# Editing a nanobody against an mRNA interferase

The nanobody covers a patch of strands and adjoining loops on an mRNA interferase from GvMRE, an endosymbiont of Glomus versiforme. The strands offer mostly nonpolar side chains, while the loops mix polar and nonpolar ones.

Target sequence: MVKMKKSNKDNVRSTVSKGEVYWFDPLKKTEENVSPLVVILSGKVHNKFSSNVIFNTASSQNVETVRKFFEVACEIANKKIKVSASVIHMLRKKTFLEKAIYLGELRPEKVKEINEKIKLILDLD

Starting nanobody: QVQLQESGGGLVQAGGSLRLSCAASGNLGGSDATGWYRQAPGKEREFVAGIIDSFTAYADSVKGRFTISRDNAKNTVYLQMNSLKPEDTAVYYCAAHRELVGESYWGQGTQVTVSS

Predicted starting complex, target first:
């Protein structure tokens, strides 16, 4: 009956990219509970070679009040969010991808702003 | 404390539609994530759809067929299910996660049965 050589469900994401925004299911049990809105912080080399991903949390609440040194006002799908650069999480990539639903990607200038906040927060040069 | 009550489940023919409701008692705001999960017999509970403020997320298996929405005035979240398939047969649970207190709440579940 079915002539297909493989499942239609083969389109599973296998990696992430810095600046991508995800719905991270807060209700599926894992080692860590995080905000349902997250932004990938880890860079290209880490995302390709590590078994882990690193990300910031974001909020859709109180987006008009941004903490100058710790938060970045962003927009995704024409909706405002603010990214908490000081809230950093790490999870195994496989676990993350099982819970995460892709929502979109931040503009490059917003990713740069987040990076500048990270440098300040971590006392980097 | 938050209590969640699902309603709207039932028996429907394939291709049909149902609308599930999840009424919350207690303080559950737009910043709290609310979602629908389902569990078919012998399977693990799986994510169906979630909402926080105006952001929505859907499992790939239901995208384009199901729509989650929220009525903050009624403290109620809805799941509109269209183009139902026998594979959608499951107990559907409403669930919420309150970030400020780190607590999760589950409803009792409502049965959805889709017949050929």
């Amino acid at each position: 009956m079915v002539k297909m050589k493989k499942s239609n469900k083969d389109n599973v994401r296998s990696t992430v990219s810095k600046g991508e925004v995800y719905w991270f299911d807060p209700l599926k049990k894992t080692e860590e509970n995080v905000s349902p809105l997250v932004v990938i912080l880890s860079g290209k080399v880490h995302n390709k070679f590590s078994s882990n991903v690193i990300f910031n949390t974001a909020s859709s609440q109180n987006v008009e009040t941004v903490r100058k040194f710790f938060e970045v006002a962003c927009e995704i799908a024409n909706k405002k969010i603010k990214v908490s650069a000081s809230v950093i999480h790490m999870l195994r990539k496989k676990t993350f991808l099982e819970k995460a639903i892709y929502l979109g990607e931040l503009r490059p200038e917003k990713v740069k702003e987040i990076n500048e906040k990270i440098k300040l927060i971590l006392d980097l040069d | 404390q938050v209590q969640l009550q699902e309603s709207g489940g039932g028996l429907v023919q394939a291709g049909g539609s149902l609308r599930l409701s999840c009424a919350a008692s207690g303080n559950l705001g737009g910043s709290d994530a609310t979602g629908w999960y389902r569990q078919a017999p012998g399977k693990e509970r799986e994510f169906v759809a979630g909402i926080i403020d105006s952001f929505t997320a859907y499992a790939d298996s239901v995208k384009g067929r199901f729509t989650i929405s929220r009525d903050n005035a009624k403290n109620t979240v809805y799941l509109q299910m269209n183009s139902l398939k026998p594979e959608d047969t499951a107990v559907y649970y409403c669930a919420a996660h309150r970030e400020l207190v780190g607590e999760s709440y589950w409803g009792q579940g409502t049965q959805v049965t889709v017949s050929s």

Numbering is sequential along each chain and follows no antibody scheme. The binder's CDR2 lies over target Trp23, Leu37, Ser60 and Lys79, while its CDR3 and framework gather around target Leu27.

All structures and effects here come from computation, with no experimental measurement. Each round edits the baseline, the best design so far, and is compared with it.

## Round 1: S54K and F55I

With S54K and F55I, predicted affinity rises. In CDR2, Phe55 spreads across target Leu37, Ser60, Ile76, Lys79 and Ile81, whereas Ile55 rests on Leu37 and Lys79. Lys54 only grazes target Lys79, which the serine packs against. The thinner contacts do not explain the gain, but both edits enter the baseline.

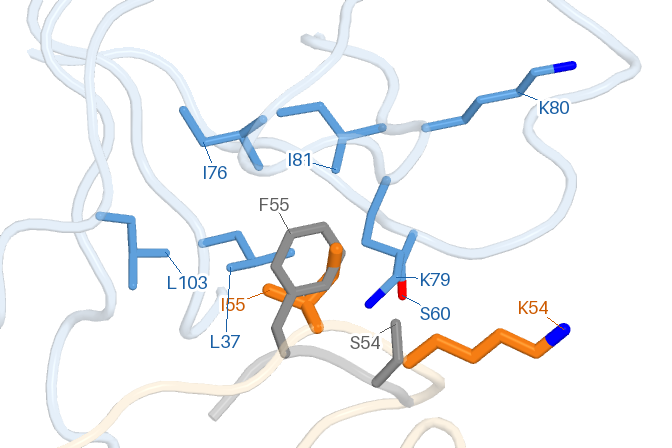
F55I and S54K near target Leu37, Lys79 and Ile81, with old side chains gray, new ones orange and target residues blue. The close-ups each come from a single predicted structure, whose polar contacts are dashed; the text counts only contacts that most of the models share.

## Round 2: D53Q, I55Y and A57M

D53Q, I55Y and A57M bring a large predicted loss. In the baseline, Asp53 hydrogen-bonds to target Ser60, Ile55 meets target Leu37 and Lys79, and Ala57 sits against target Trp23 and Ile101. The variant has no reliable pose. All three replacements are larger, so crowding along CDR2 is plausible.

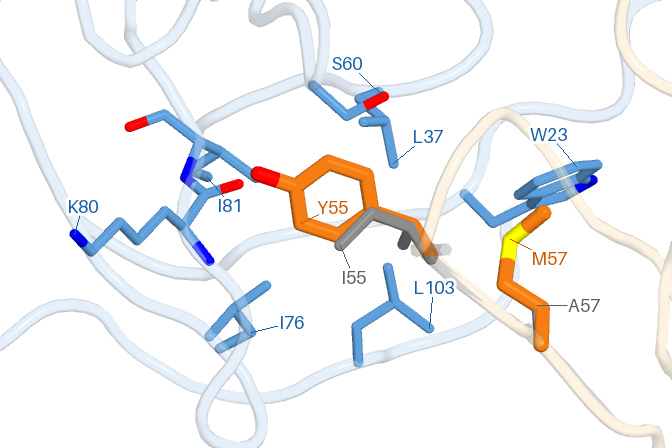
I55Y and A57M, overlaid on the baseline pose, near target Trp23, Leu37 and Ile81.

## Round 3: E99I

E99I is predicted to diminish binding sharply. Glu99 in CDR3 lies against target Ser35, and with isoleucine the complex cannot be placed with confidence. Isoleucine may fit poorly beside this largely polar loop, though no contact shows why.

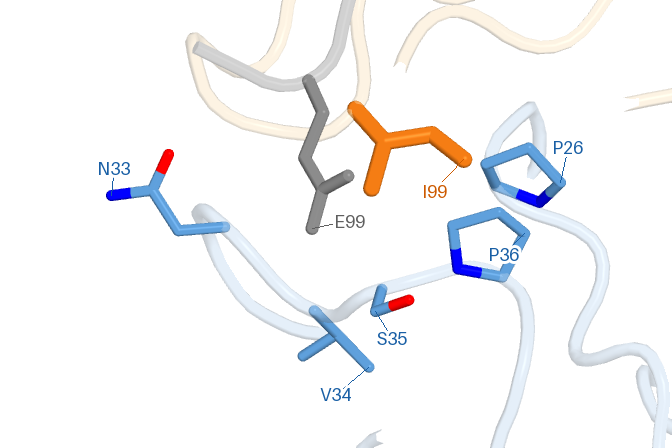
E99I, overlaid on the baseline pose, beside target Asn33, Val34 and Ser35.

## Round 4: K54I, A57V and H97Y

Predicted binding is reduced by K54I, A57V and H97Y. Ile54 packs against target Lys79, which the lysine only brushes. Val57 keeps the alanine's partners, target Trp23 and Ile101, and Tyr97 keeps the histidine's, target Pro26 and Leu27. Framework Phe47 loses its contact with target Trp23, perhaps displaced by the bulkier valine, but no edit is tested alone.

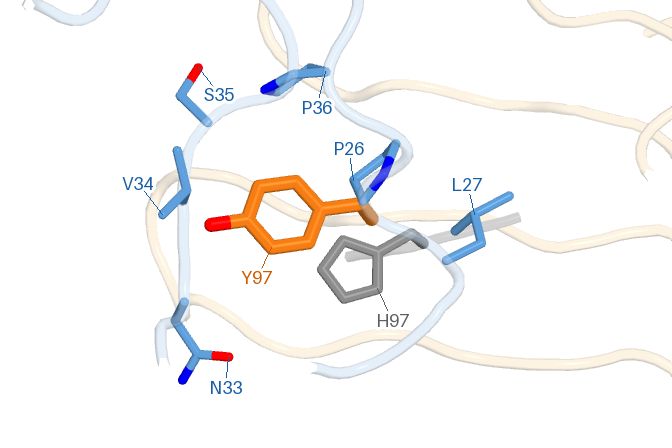
H97Y near target Pro26, Leu27 and Pro36.

## Round 5: S31T and Y58L

Predicted affinity falls steeply with S31T and Y58L. Ser31 in CDR1 contacts target Gln61, and Tyr58 in CDR2 just reaches target Ile101. No dependable pose emerges for the variant, and these modest contacts do not account for so large a loss.

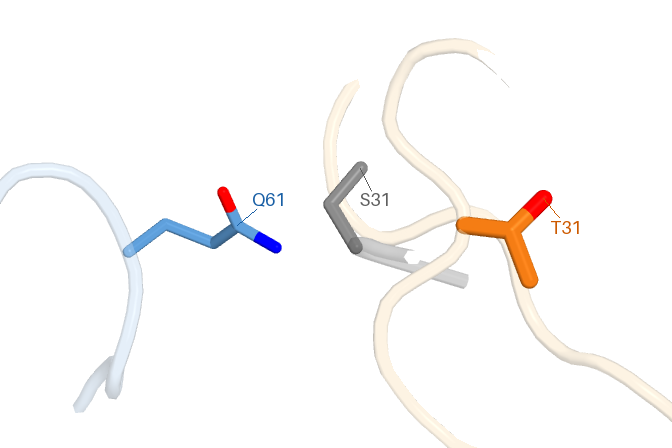
S31T beside target Gln61.

## Round 6: E99I, G102Q and S104G

The CDR3 edits E99I, G102Q and S104G are predicted to be very damaging. Beforehand, Glu99 meets target Ser35, Gly102 has no steady partner, and Ser104 skims target Pro26 and Leu27. Afterwards the pose is uncertain. E99I does this by itself in round 3, so little can be inferred about the other two.

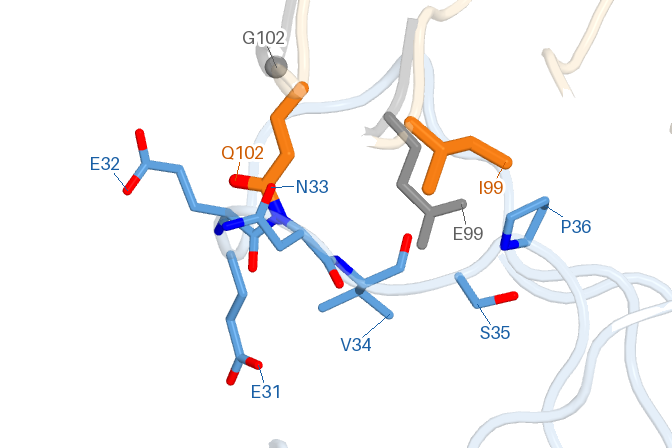
E99I and G102Q, overlaid on the baseline pose, along target Glu31 to Pro36.

## Round 7: I52W, K54T and H97Y

I52W, K54T and H97Y are predicted to boost binding. Ile52 packs only on target Trp23 in the baseline, while Trp52 also covers target Pro36, Leu37, Ala58 and Ser59. Thr54 gains a backbone hydrogen bond with target Lys79, Tyr97 stays on target Pro26 and Leu27, and binder Ala33 loses contact with target Trp23.

The broad indole ring plausibly suits this largely nonpolar surface, although its share of the gain is not isolated. All three edits carry forward.

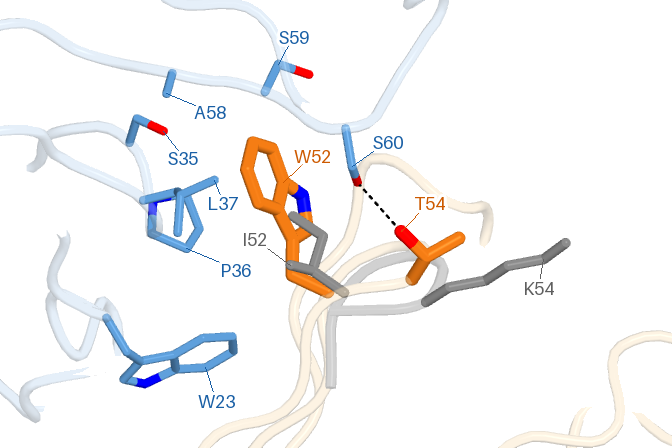
I52W and K54T near target Trp23, Pro36, Leu37 and Ser59.

## Round 8: S104G

On its own, S104G gives a predicted loss. Serine and glycine both make only glancing contact with target Leu27, but binder Ala95 no longer packs against that leucine. Glycine may loosen the base of CDR3.

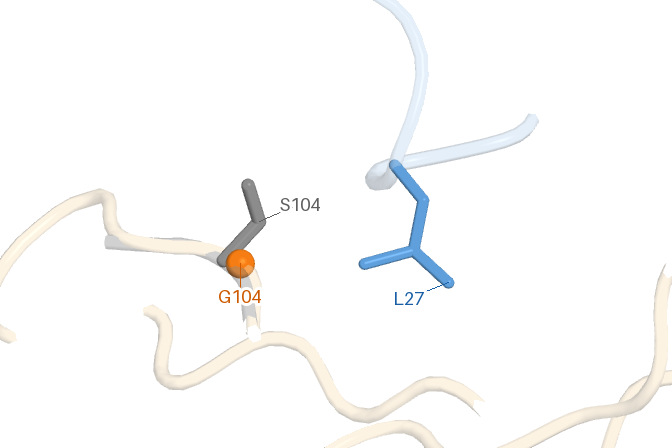
S104G near target Leu27.

## Round 9: T54R

With T54R, predicted affinity falls. Arg54 retains the threonine's backbone hydrogen bond with target Lys79 and adds a bond to the backbone of target Ser60, so the contacts do not explain the loss. A positive charge near the lysine could be a cost, although Lys54 is part of the predicted gain in round 1.

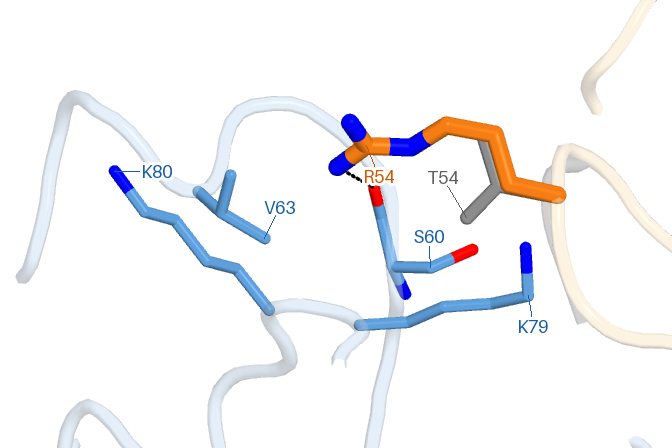
T54R near target Ser60, Lys79 and Lys80.

## Round 10: S31N

S31N leaves predicted binding essentially unchanged. Ser31 is now only in light contact with target Gln61, and Asn31 forms a hydrogen bond to it. Such a bond may merely replace one with water. The baseline keeps serine.

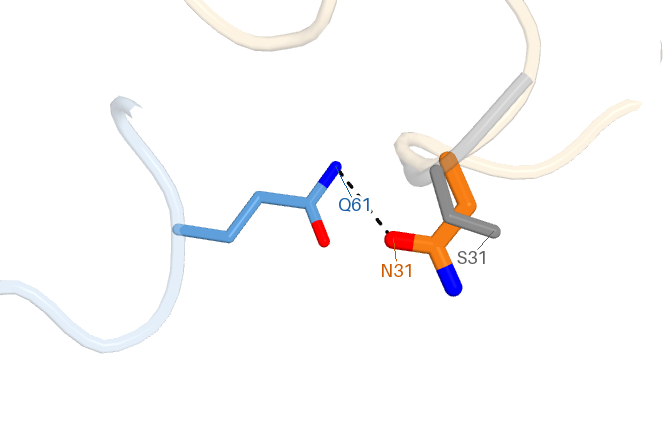
S31N beside target Gln61.

## Round 11: I51Y

Predicted binding is greatly reduced by I51Y. Both side chains hardly reach target Trp23. Elsewhere, binder Arg45 gains a backbone hydrogen bond with target Lys28, and Trp52 gains contact with target Ser60. These additions do not explain the loss. Position 51 usually faces a nanobody's core, where tyrosine might distort CDR2.

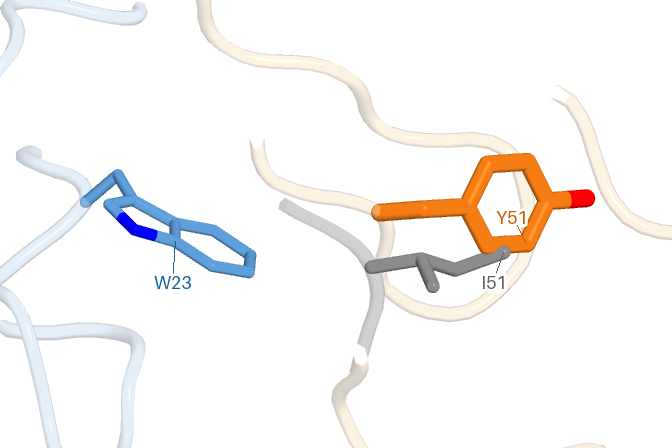
I51Y near target Trp23.

## Round 12: A95V

A95V produces a large predicted loss. Ala95, at the start of CDR3, packs against target Leu27, and the valine variant has no trustworthy pose. Framework Tyr37 and Trp106 meet the same leucine, so there is probably no room for two more methyl groups.

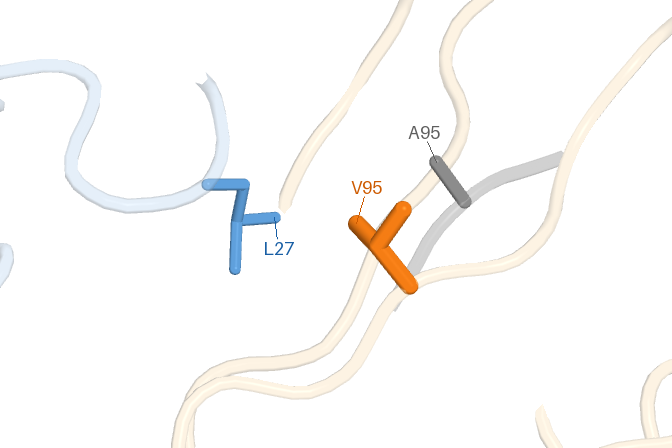
A95V beside target Leu27.

## Round 13: D53G

D53G is predicted to be advantageous. Asp53 packs against and hydrogen-bonds to target Ser60, whereas Gly53 only brushes target Ser60 and Gln61. Neighboring Trp52 now packs against that serine. Removing the side chain may let the loop settle closer and avoid the cost of stripping water from a carboxylate. Gly53 joins the baseline.

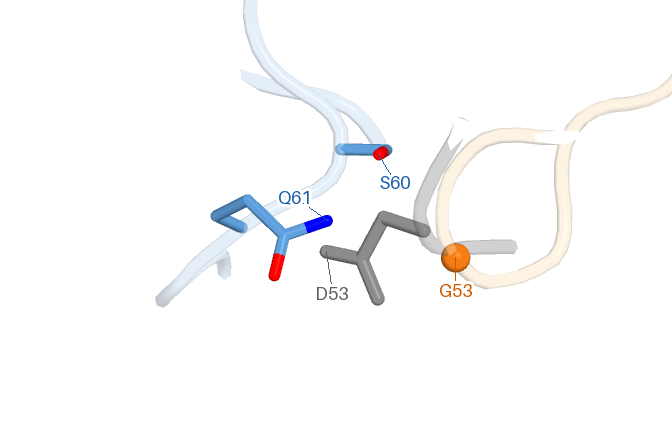
D53G near target Ser60 and Gln61.

## Round 14: G30P and A57D

G30P and A57D are predicted to diminish binding severely. Gly30 in CDR1 grazes target Gln61, Ala57 rests on target Trp23 and Ile101, and the variant cannot be positioned reliably. Aspartate would press a charge against nonpolar side chains, and proline restricts the backbone, so either could be responsible.

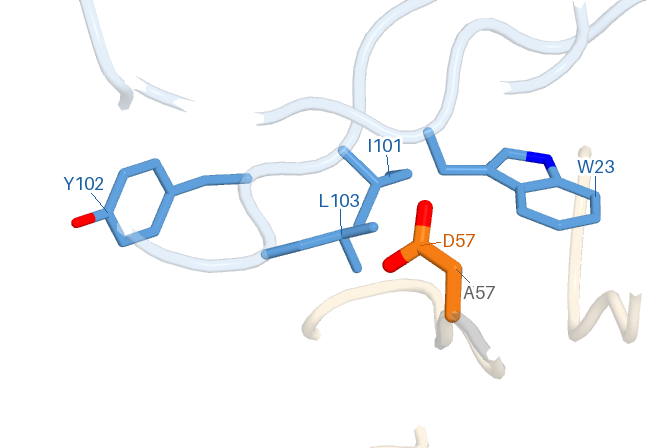
A57D, overlaid on the baseline pose, near target Trp23 and Ile101.

## Round 15: S31T, G50V and Y58I

With S31T, G50V and Y58I, predicted affinity falls a long way. The original residues lightly touch target Gln61, Trp23 and Ile101, respectively, and the variant lacks a convincing pose. Val50 may crowd the tryptophan. However, round 5 also combines S31T with removal of Tyr58, so the cause stays open.

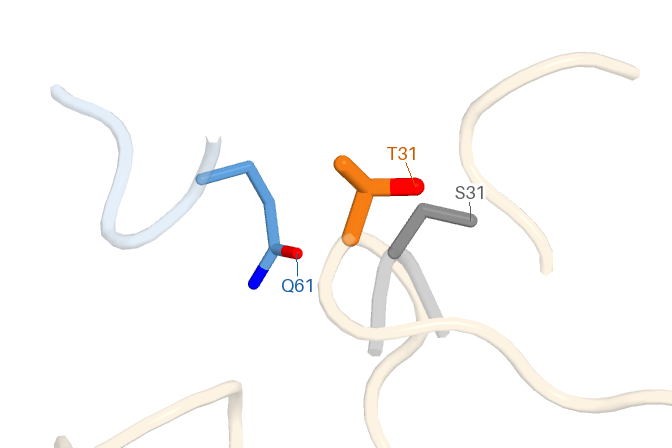
S31T, overlaid on the baseline pose, beside target Gln61.

## Round 16: A33V, W52D and E99V

A33V, W52D and E99V together give a predicted loss. Val33 in CDR1 keeps the alanine's contacts with target Trp23 and Pro36. Asp52 still meets those two and keeps the backbone bond with target Ser60, but trades the tryptophan's packing on target Leu37 and Ser59 to Gln61 for hydrogen bonds to Ser35, Ser60 and Gln61.

Where Glu99 skims target Ser35, Val99 packs on target Val34 and makes a backbone bond with Asn33, so a nonpolar residue here need not undo the pose. The new polar contacts seemingly cannot make up for the missing ring.

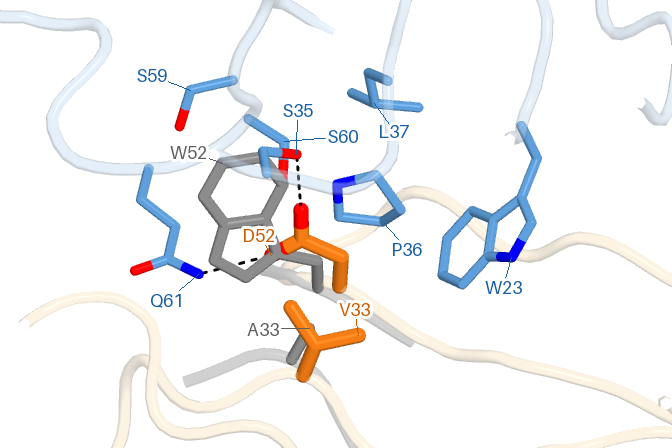
W52D and A33V near target Trp23, Pro36, Leu37 and Ser60.

## Round 17: L100A, V101T and G102Q

Predicted binding is improved by L100A, V101T and G102Q. Positions 100 and 101 in CDR3 have no steady target contact before or after, and Gln102 adds only a faint one with target Asn33. The contacts leave the gain unexplained, though a more polar tip may suit an exposed loop. All three edits are kept.

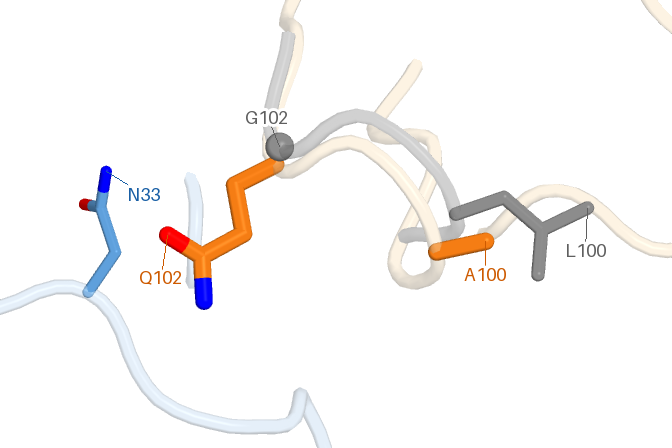
G102Q and L100A near target Asn33.

## The final design

The round 17 design is the best overall, with a confidently modelled interface and a large predicted gain over the start. It carries I52W, D53G, S54T, F55I, H97Y, L100A, V101T and G102Q.

Final nanobody: QVQLQESGGGLVQAGGSLRLSCAASGNLGGSDATGWYRQAPGKEREFVAGIWGTITAYADSVKGRFTISRDNAKNTVYLQMNSLKPEDTAVYYCAAYREATQESYWGQGTQVTVSS

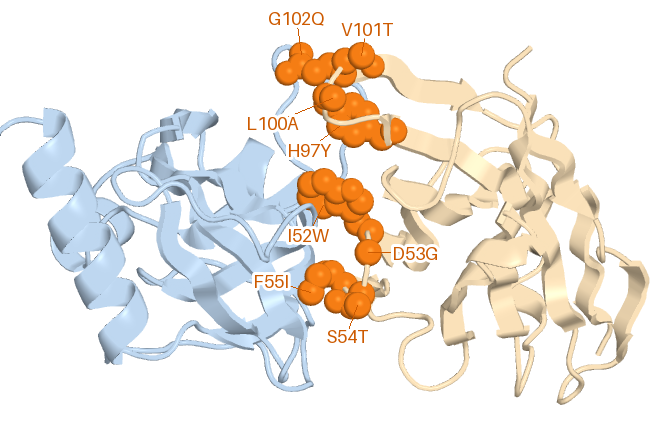
The final complex, with the target pale blue, the binder pale orange and side chains that differ from the start as orange spheres.

## What the target wants from a binder

The predictions favor close, mostly nonpolar packing in two areas. In the first, a large aromatic at binder position 52 spans target Trp23, Pro36, Leu37 and Ser59 to Gln61, with glycine beside it at 53. Thr54 makes a backbone bond with target Lys79, and aliphatic Ile55 covers target Leu37, Lys79 and Ile81. Phe47 and a small Ala57 meet target Trp23 and Ile101, while Ala33 rests on target Pro36.

In the second, target Leu27 is surrounded by a small Ala95 and the binder's aromatic Tyr37, Tyr97 and Trp106, with Tyr37 also hydrogen-bonding to target Asp25. The CDR3 tip, mostly clear of the target, is favored with small or polar residues.

Single edits argue against tyrosine at 51, arginine at 54, valine at 95, isoleucine at 99 and glycine at 104. Bulk or charge at 57 and replacement of Tyr58 also look unfavorable, though only in combinations. An added hydrogen bond is not enough by itself to raise predicted affinity.